Biochemist: Which surface of the target, a DUF3305 domain-containing protein from Pseudomonadota, does this 64-residue minibinder cover?

The target sequence is: MQLASLPIAVIMQRRVVQHRWADEVWSAIAVLTDPGGLPPMQPLPSGGGREAYLVSGLELQLYPDENDGYFENWIAPESKVFVMWRMQEGRAMPLKASVSYAEGTRMFDSGEAADGVAMPPDIHNWLAGYLREHYQPRDPGERHGRRARRQER

The starting binder is: MTLAEMKLAVRWKAIILRLLAKQIRAMEASGHDPPEEEQEFQDIHKNLKKEWERDLAKYKRAAQ

The two are predicted to dock like this:
């Protein structure tokens, strides 16, 4: 049951590197809120052995089961957006993104390619609004494994 | 390329330029990012702005 969503675009990068084990490195380098009107995929003018391109059409999707992960990330000194990506037709393409630390950990543990990028201030504020509406920290007196507290205002 | 398509291209580049400027300011304020990463976003912003300026001029000529 999805409680919130936010359209996003991801900036992907290819860097040519001089390593004995690799000629190139692919990564996600930014996540931006998509206000509408962004193209599905667009090269961006980079330089110096780098290629950048914007990919739209993804969303951040928030589920109540992940609320602890959203909160843990939101209070972190460097909040992140986690992007999972895969090589498709010779290019790294983002598949999904999350603002949950738990989901980010699962992405890294799955063997899939993933990056954590700095959370933009507008996404940080959007997540704060969600947590204010839908999250209460557990009381110490509640039993293990139960989420008994209803969110109230 | 149609006049509507030219207008759309100018518009999405303007949106991306604004979003990149916000990202660059956030990176500068945090002080947590390596100078190379900050320079990379600044380079993309500068180059995209040149493209946007060319596209805008092209659109204005076509719209006369």

Structural biologist: Its two helices lie across target strands carrying I29, L32 and L54, and the loop residues between P35 and P45. Every structure and every effect on binding here comes from computed models of the complex, with nothing measured. Each variant is compared with the reference, the best design up to that point.

Biochemist: What does H32K do in the binder's loop?

Structural biologist: Predicted affinity is higher, so this becomes the reference. Histidine hydrogen-bonds to target E78, whereas lysine only grazes P77 and E78. The benefit may arise elsewhere: binder K22 gains a salt bridge to target D122, and binder I15 and L19 gain packing.

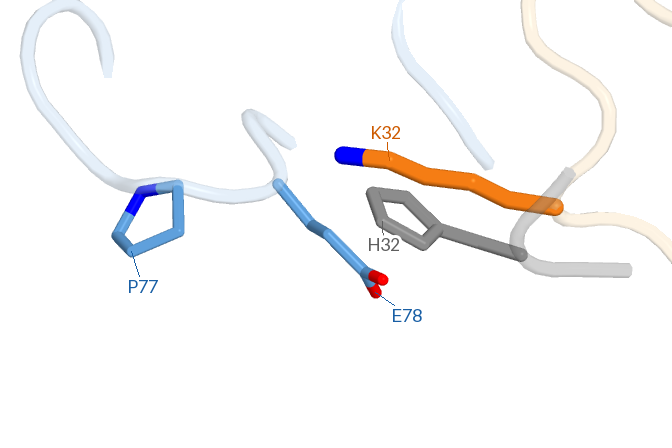
H32K near target P77 and E78, with the old side chain gray, the new one orange and target residues blue. Each close-up shows one of several predicted models, with close polar atoms joined by dashes; the text follows the consensus of the predictions, so the two can differ.

Biochemist: And E36R with L48I, in helix 2?

Structural biologist: The pair is predicted to be strongly deleterious. Position 36 makes no lasting contact in either model, while isoleucine 48 keeps target P45 and adds L44. These contacts don't explain the drop.

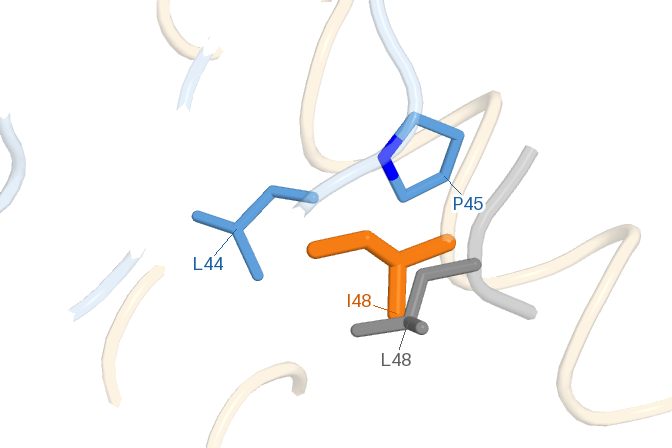
L48I beside target L44 and P45.

Biochemist: What about N47D and E51V, on the same helix?

Structural biologist: Predicted affinity is lower. Binder N47 hydrogen-bonds to the backbone of target P45; aspartate, lacking the amide donor, keeps only the packing. Valine 51 hardly reaches that proline, where glutamate rests against it. Either loss could matter.

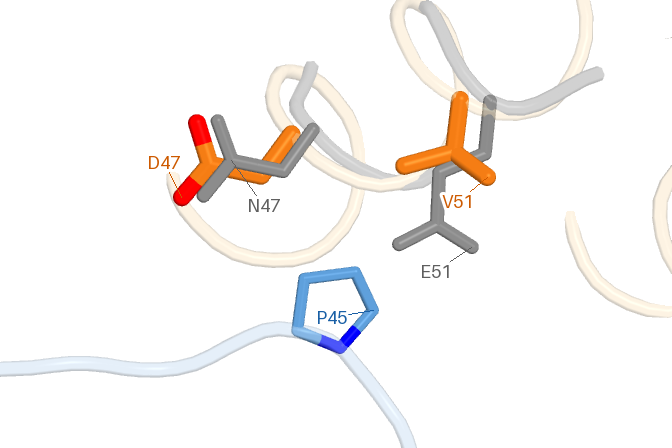
N47D and E51V around target P45.

Biochemist: In helix 1, how do W12H and I15H fare together?

Structural biologist: They are predicted to be neutral. Histidine 12 keeps target P39, trades Q42 for L38 and hydrogen-bonds to the G37 backbone. Histidine 15 largely gives up isoleucine's packing against target P35, G37 and L38, so gains and losses may cancel.

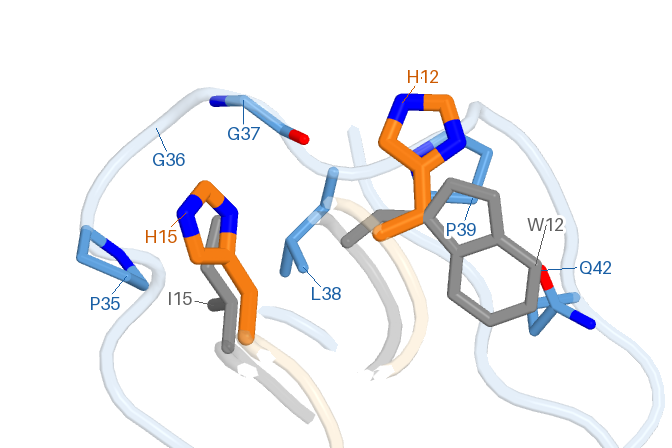
W12H and I15H along target P35 to P39 and Q42.

Biochemist: And W12Q alone?

Structural biologist: This swap is predicted to be beneficial and is carried forward. Tryptophan touches target P39 and Q42, glutamine only P39. Binder L19 gains target L38, while binder I16 loses target L44. Perhaps the helix settles differently without the bulky ring, though the contacts give no clear reason.

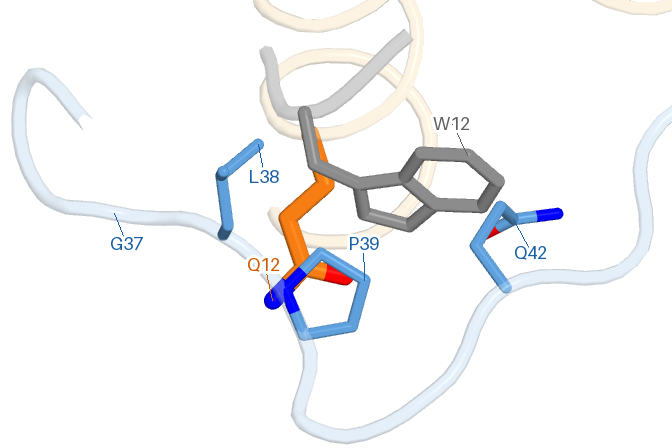
W12Q beside target G37, L38, P39 and Q42.

Biochemist: What happens with E40Q in helix 2?

Structural biologist: Predicted affinity is about the same, so the reference stands. Glutamine keeps the hydrogen bond to target Q13 and replaces the salt bridge to R50 with a hydrogen bond, suggesting that the charge is dispensable.

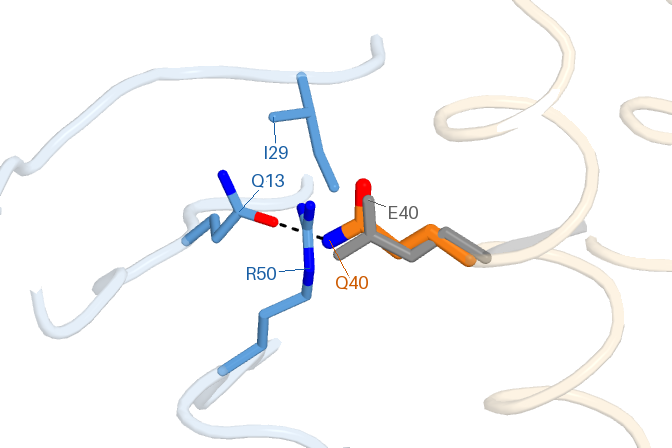
E40Q among target Q13, I29 and R50.

Biochemist: How about I15T with L48Y, one in each helix?

Structural biologist: Together they are predicted to be deleterious. Threonine 15 loses target G37, and binder L19 loses target L38. Tyrosine 48 keeps target P45, adds L44 and hydrogen-bonds to Q42. Added contacts are no guarantee of improvement, and neither swap can be singled out.

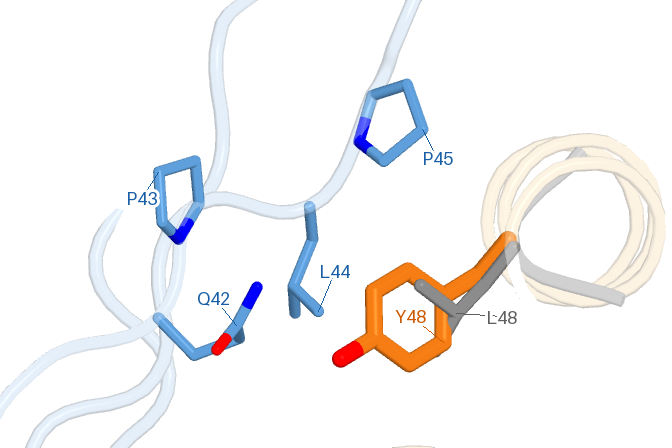
L48Y beside target Q42, P43, L44 and P45.

Biochemist: And L8K, early in helix 1?

Structural biologist: It is predicted to be neutral. Neither side chain consistently reaches the target, which probably explains why a charge is tolerated.

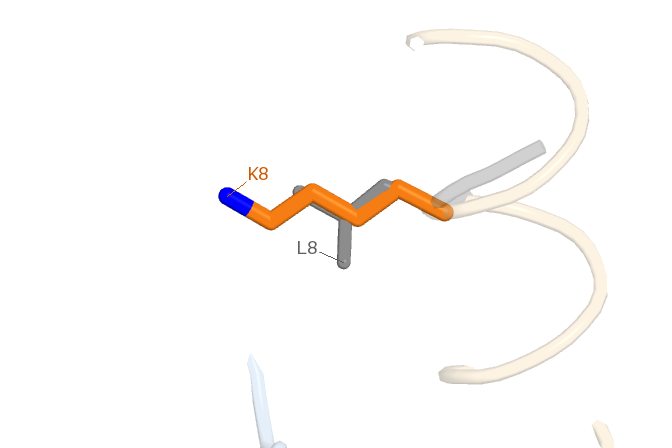
L8K, with no target residue close enough to draw.

Biochemist: What does I15L do?

Structural biologist: Predicted affinity hardly moves. Leucine loses target P35 but still lies against G37 and L38, so a differently branched hydrophobic side chain seems adequate for this loop.

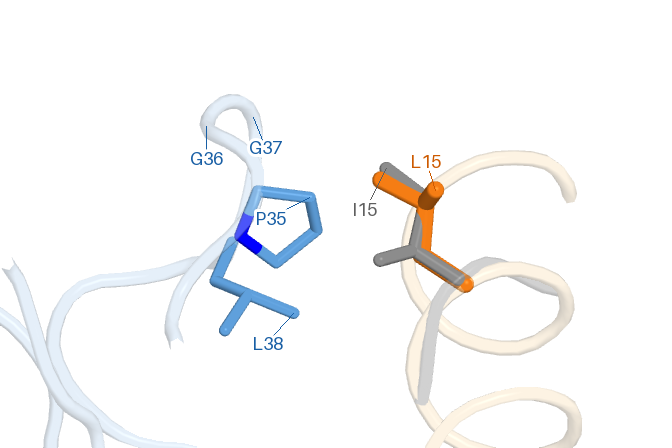
I15L against target P35, G36, G37 and L38.

Biochemist: What about I16H in helix 1, with E40Y?

Structural biologist: Predicted affinity is much lower. Histidine 16 keeps isoleucine's target neighbours L38, Q42 and L54 and adds P39, but a polar ring may sit poorly against two leucines. Tyrosine 40 trades the bond to target Q13 and the R50 salt bridge for hydrogen bonds to S46 and the R50 backbone. Despite some gains elsewhere, binder I15, L19 and K22 each lose packing. Either swap could be responsible.

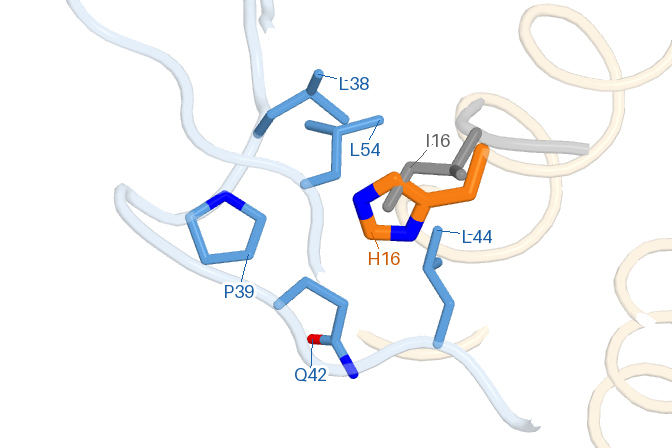
I16H among target L38, P39, Q42, L44 and L54.

Biochemist: And H45Y in helix 2?

Structural biologist: The prediction is neutral. Neither ring has a stable partner on the target, so the interface presumably feels little difference.

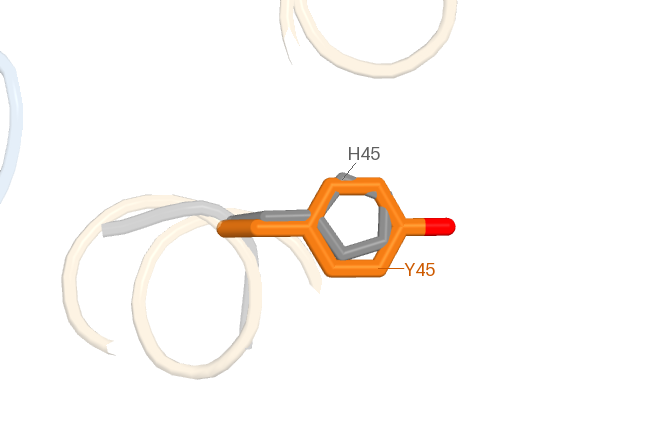
H45Y, with no target residue near enough to show.

Biochemist: How does the variant with E38L and E40F fare?

Structural biologist: Its predicted affinity is higher, and both swaps enter the reference. Phenylalanine 40 gives up glutamate's polar bonds and nestles against target I29, S46, R50 and A52, while binder E37 gains salt bridges to target R15 and R50. The ring plausibly covers nonpolar surface as E37 takes over the charge pairing. Binder position 38 has no persistent contact before or after, but no variant isolates either swap.

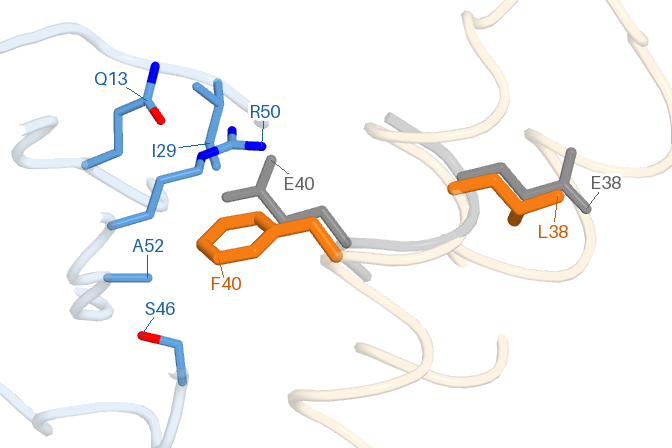
E40F and E38L, with target Q13, I29, S46, R50 and A52.

Biochemist: What about E51D?

Structural biologist: It is predicted to be neutral. The shorter aspartate only brushes target P45, so glutamate's packing there appears to contribute little.

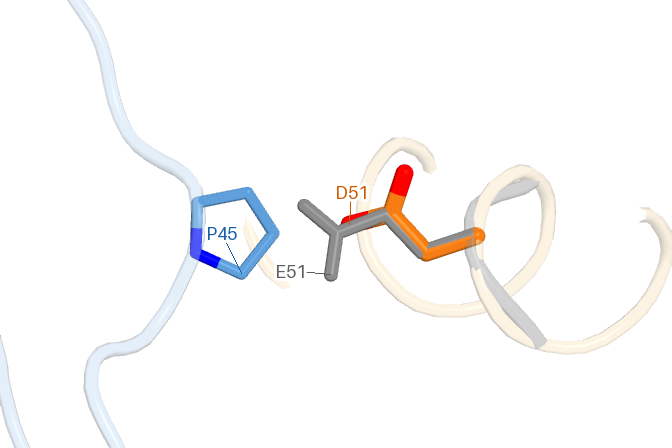
E51D near target P45.

Biochemist: And A26V, late in helix 1?

Structural biologist: Predicted affinity stays level. Both side chains touch target P121, and binder K22 loses its packing against target D122. The extra bulk finds no new partner.

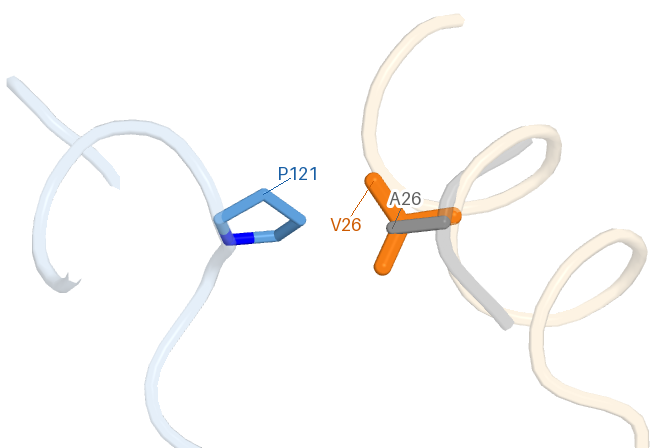
A26V beside target P121.

Biochemist: What does valine do in I15V?

Structural biologist: That swap is also predicted to be neutral. Valine loses target G37 but retains P35 and L38, apparently enough nonpolar contact with the loop.

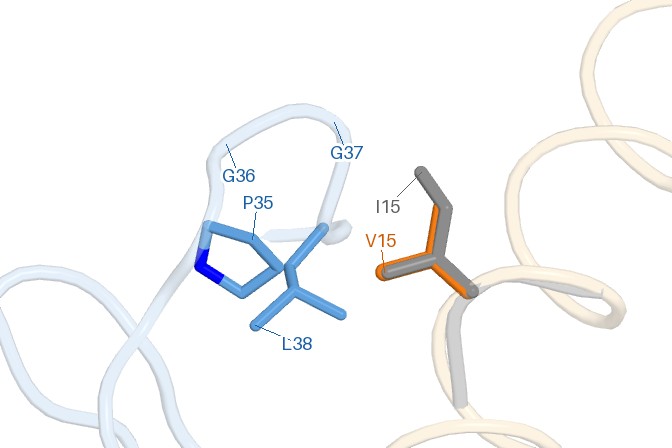
I15V against target P35, G36, G37 and L38.

Biochemist: How about K22H with E36K?

Structural biologist: Predicted affinity is essentially unchanged. Histidine 22 loses lysine's salt bridge and packing with target D122, and position 36 merely skims target R50 with either charge. That bridge may be less important than it looks.

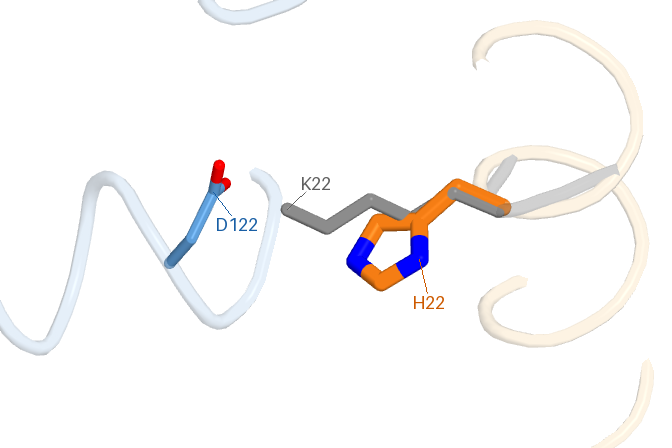
K22H near target D122.

Biochemist: And K13S in helix 1?

Structural biologist: The predicted effect is neutral. Lysine's glancing contact with target Q42 disappears. Elsewhere, binder N47 regains its hydrogen bond and F41 reaches target I11, while binder I16 and L19 lose some packing, possibly an even trade.

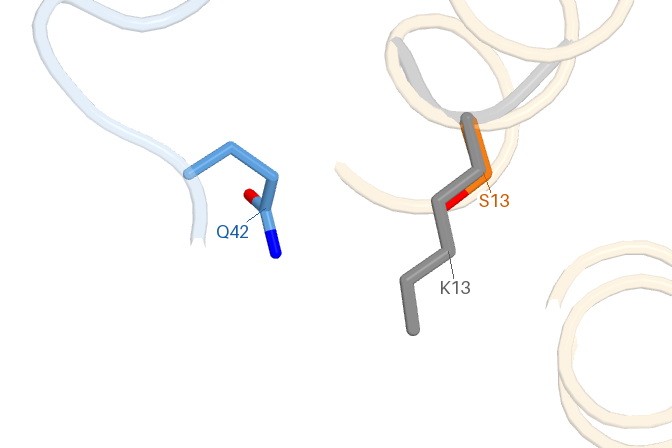
K13S near target Q42.

Biochemist: What happens with L20V, on that helix too?

Structural biologist: Predicted affinity is similar, and the reference stays. Leucine scarcely reaches target I11, and valine has no regular contact. Binder F41 picks up I11, while binder K22, Q23 and A26 lose packing without evident net cost.

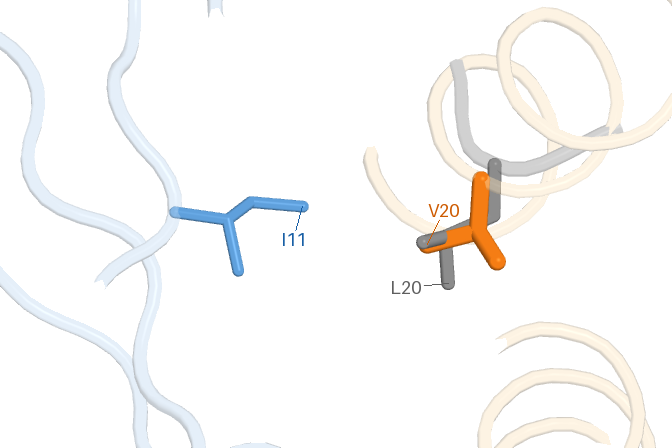
L20V near target I11.

Biochemist: Which design is best overall?

Structural biologist: The one carrying H32K, W12Q, E38L and E40F. Its predicted affinity is far higher than that of the start, and its interface is modelled with confidence.

Its sequence is: MTLAEMKLAVRQKAIILRLLAKQIRAMEASGKDPPEELQFFQDIHKNLKKEWERDLAKYKRAAQ

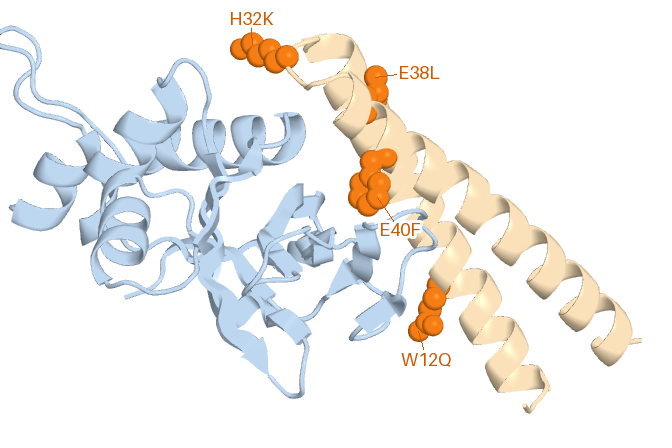
The final complex, with the target pale blue, the binder pale orange and side chains that differ from the start as orange spheres.

Biochemist: So what does this target want from a binder?

Structural biologist: The predictions favor a largely nonpolar face on both helices. In helix 1, I15, I16 and L19 cover target L32, P35, L38 and L54. Position 15 accepts isoleucine, leucine or valine, and glutamine is preferred to tryptophan at 12. In the binder's loop, lysine is preferred to histidine at 32.

In helix 2, the favored design sets F40 and F41 against the patch around target I29, with acidic E37 pairing with target R15 and R50. Binder I44, N47, L48 and E51 gather around target P45. Binder positions 8, 13, 20, 22, 26 and 45 tolerate the swaps tried.

The combinations to avoid are I16H with E40Y and E36R with L48I, followed by N47D with E51V and I15T with L48Y. Because those swaps come in pairs, the cautious reading of the predictions is to keep positions 15 and 16 aliphatic, asparagine at 47 and leucine at 48.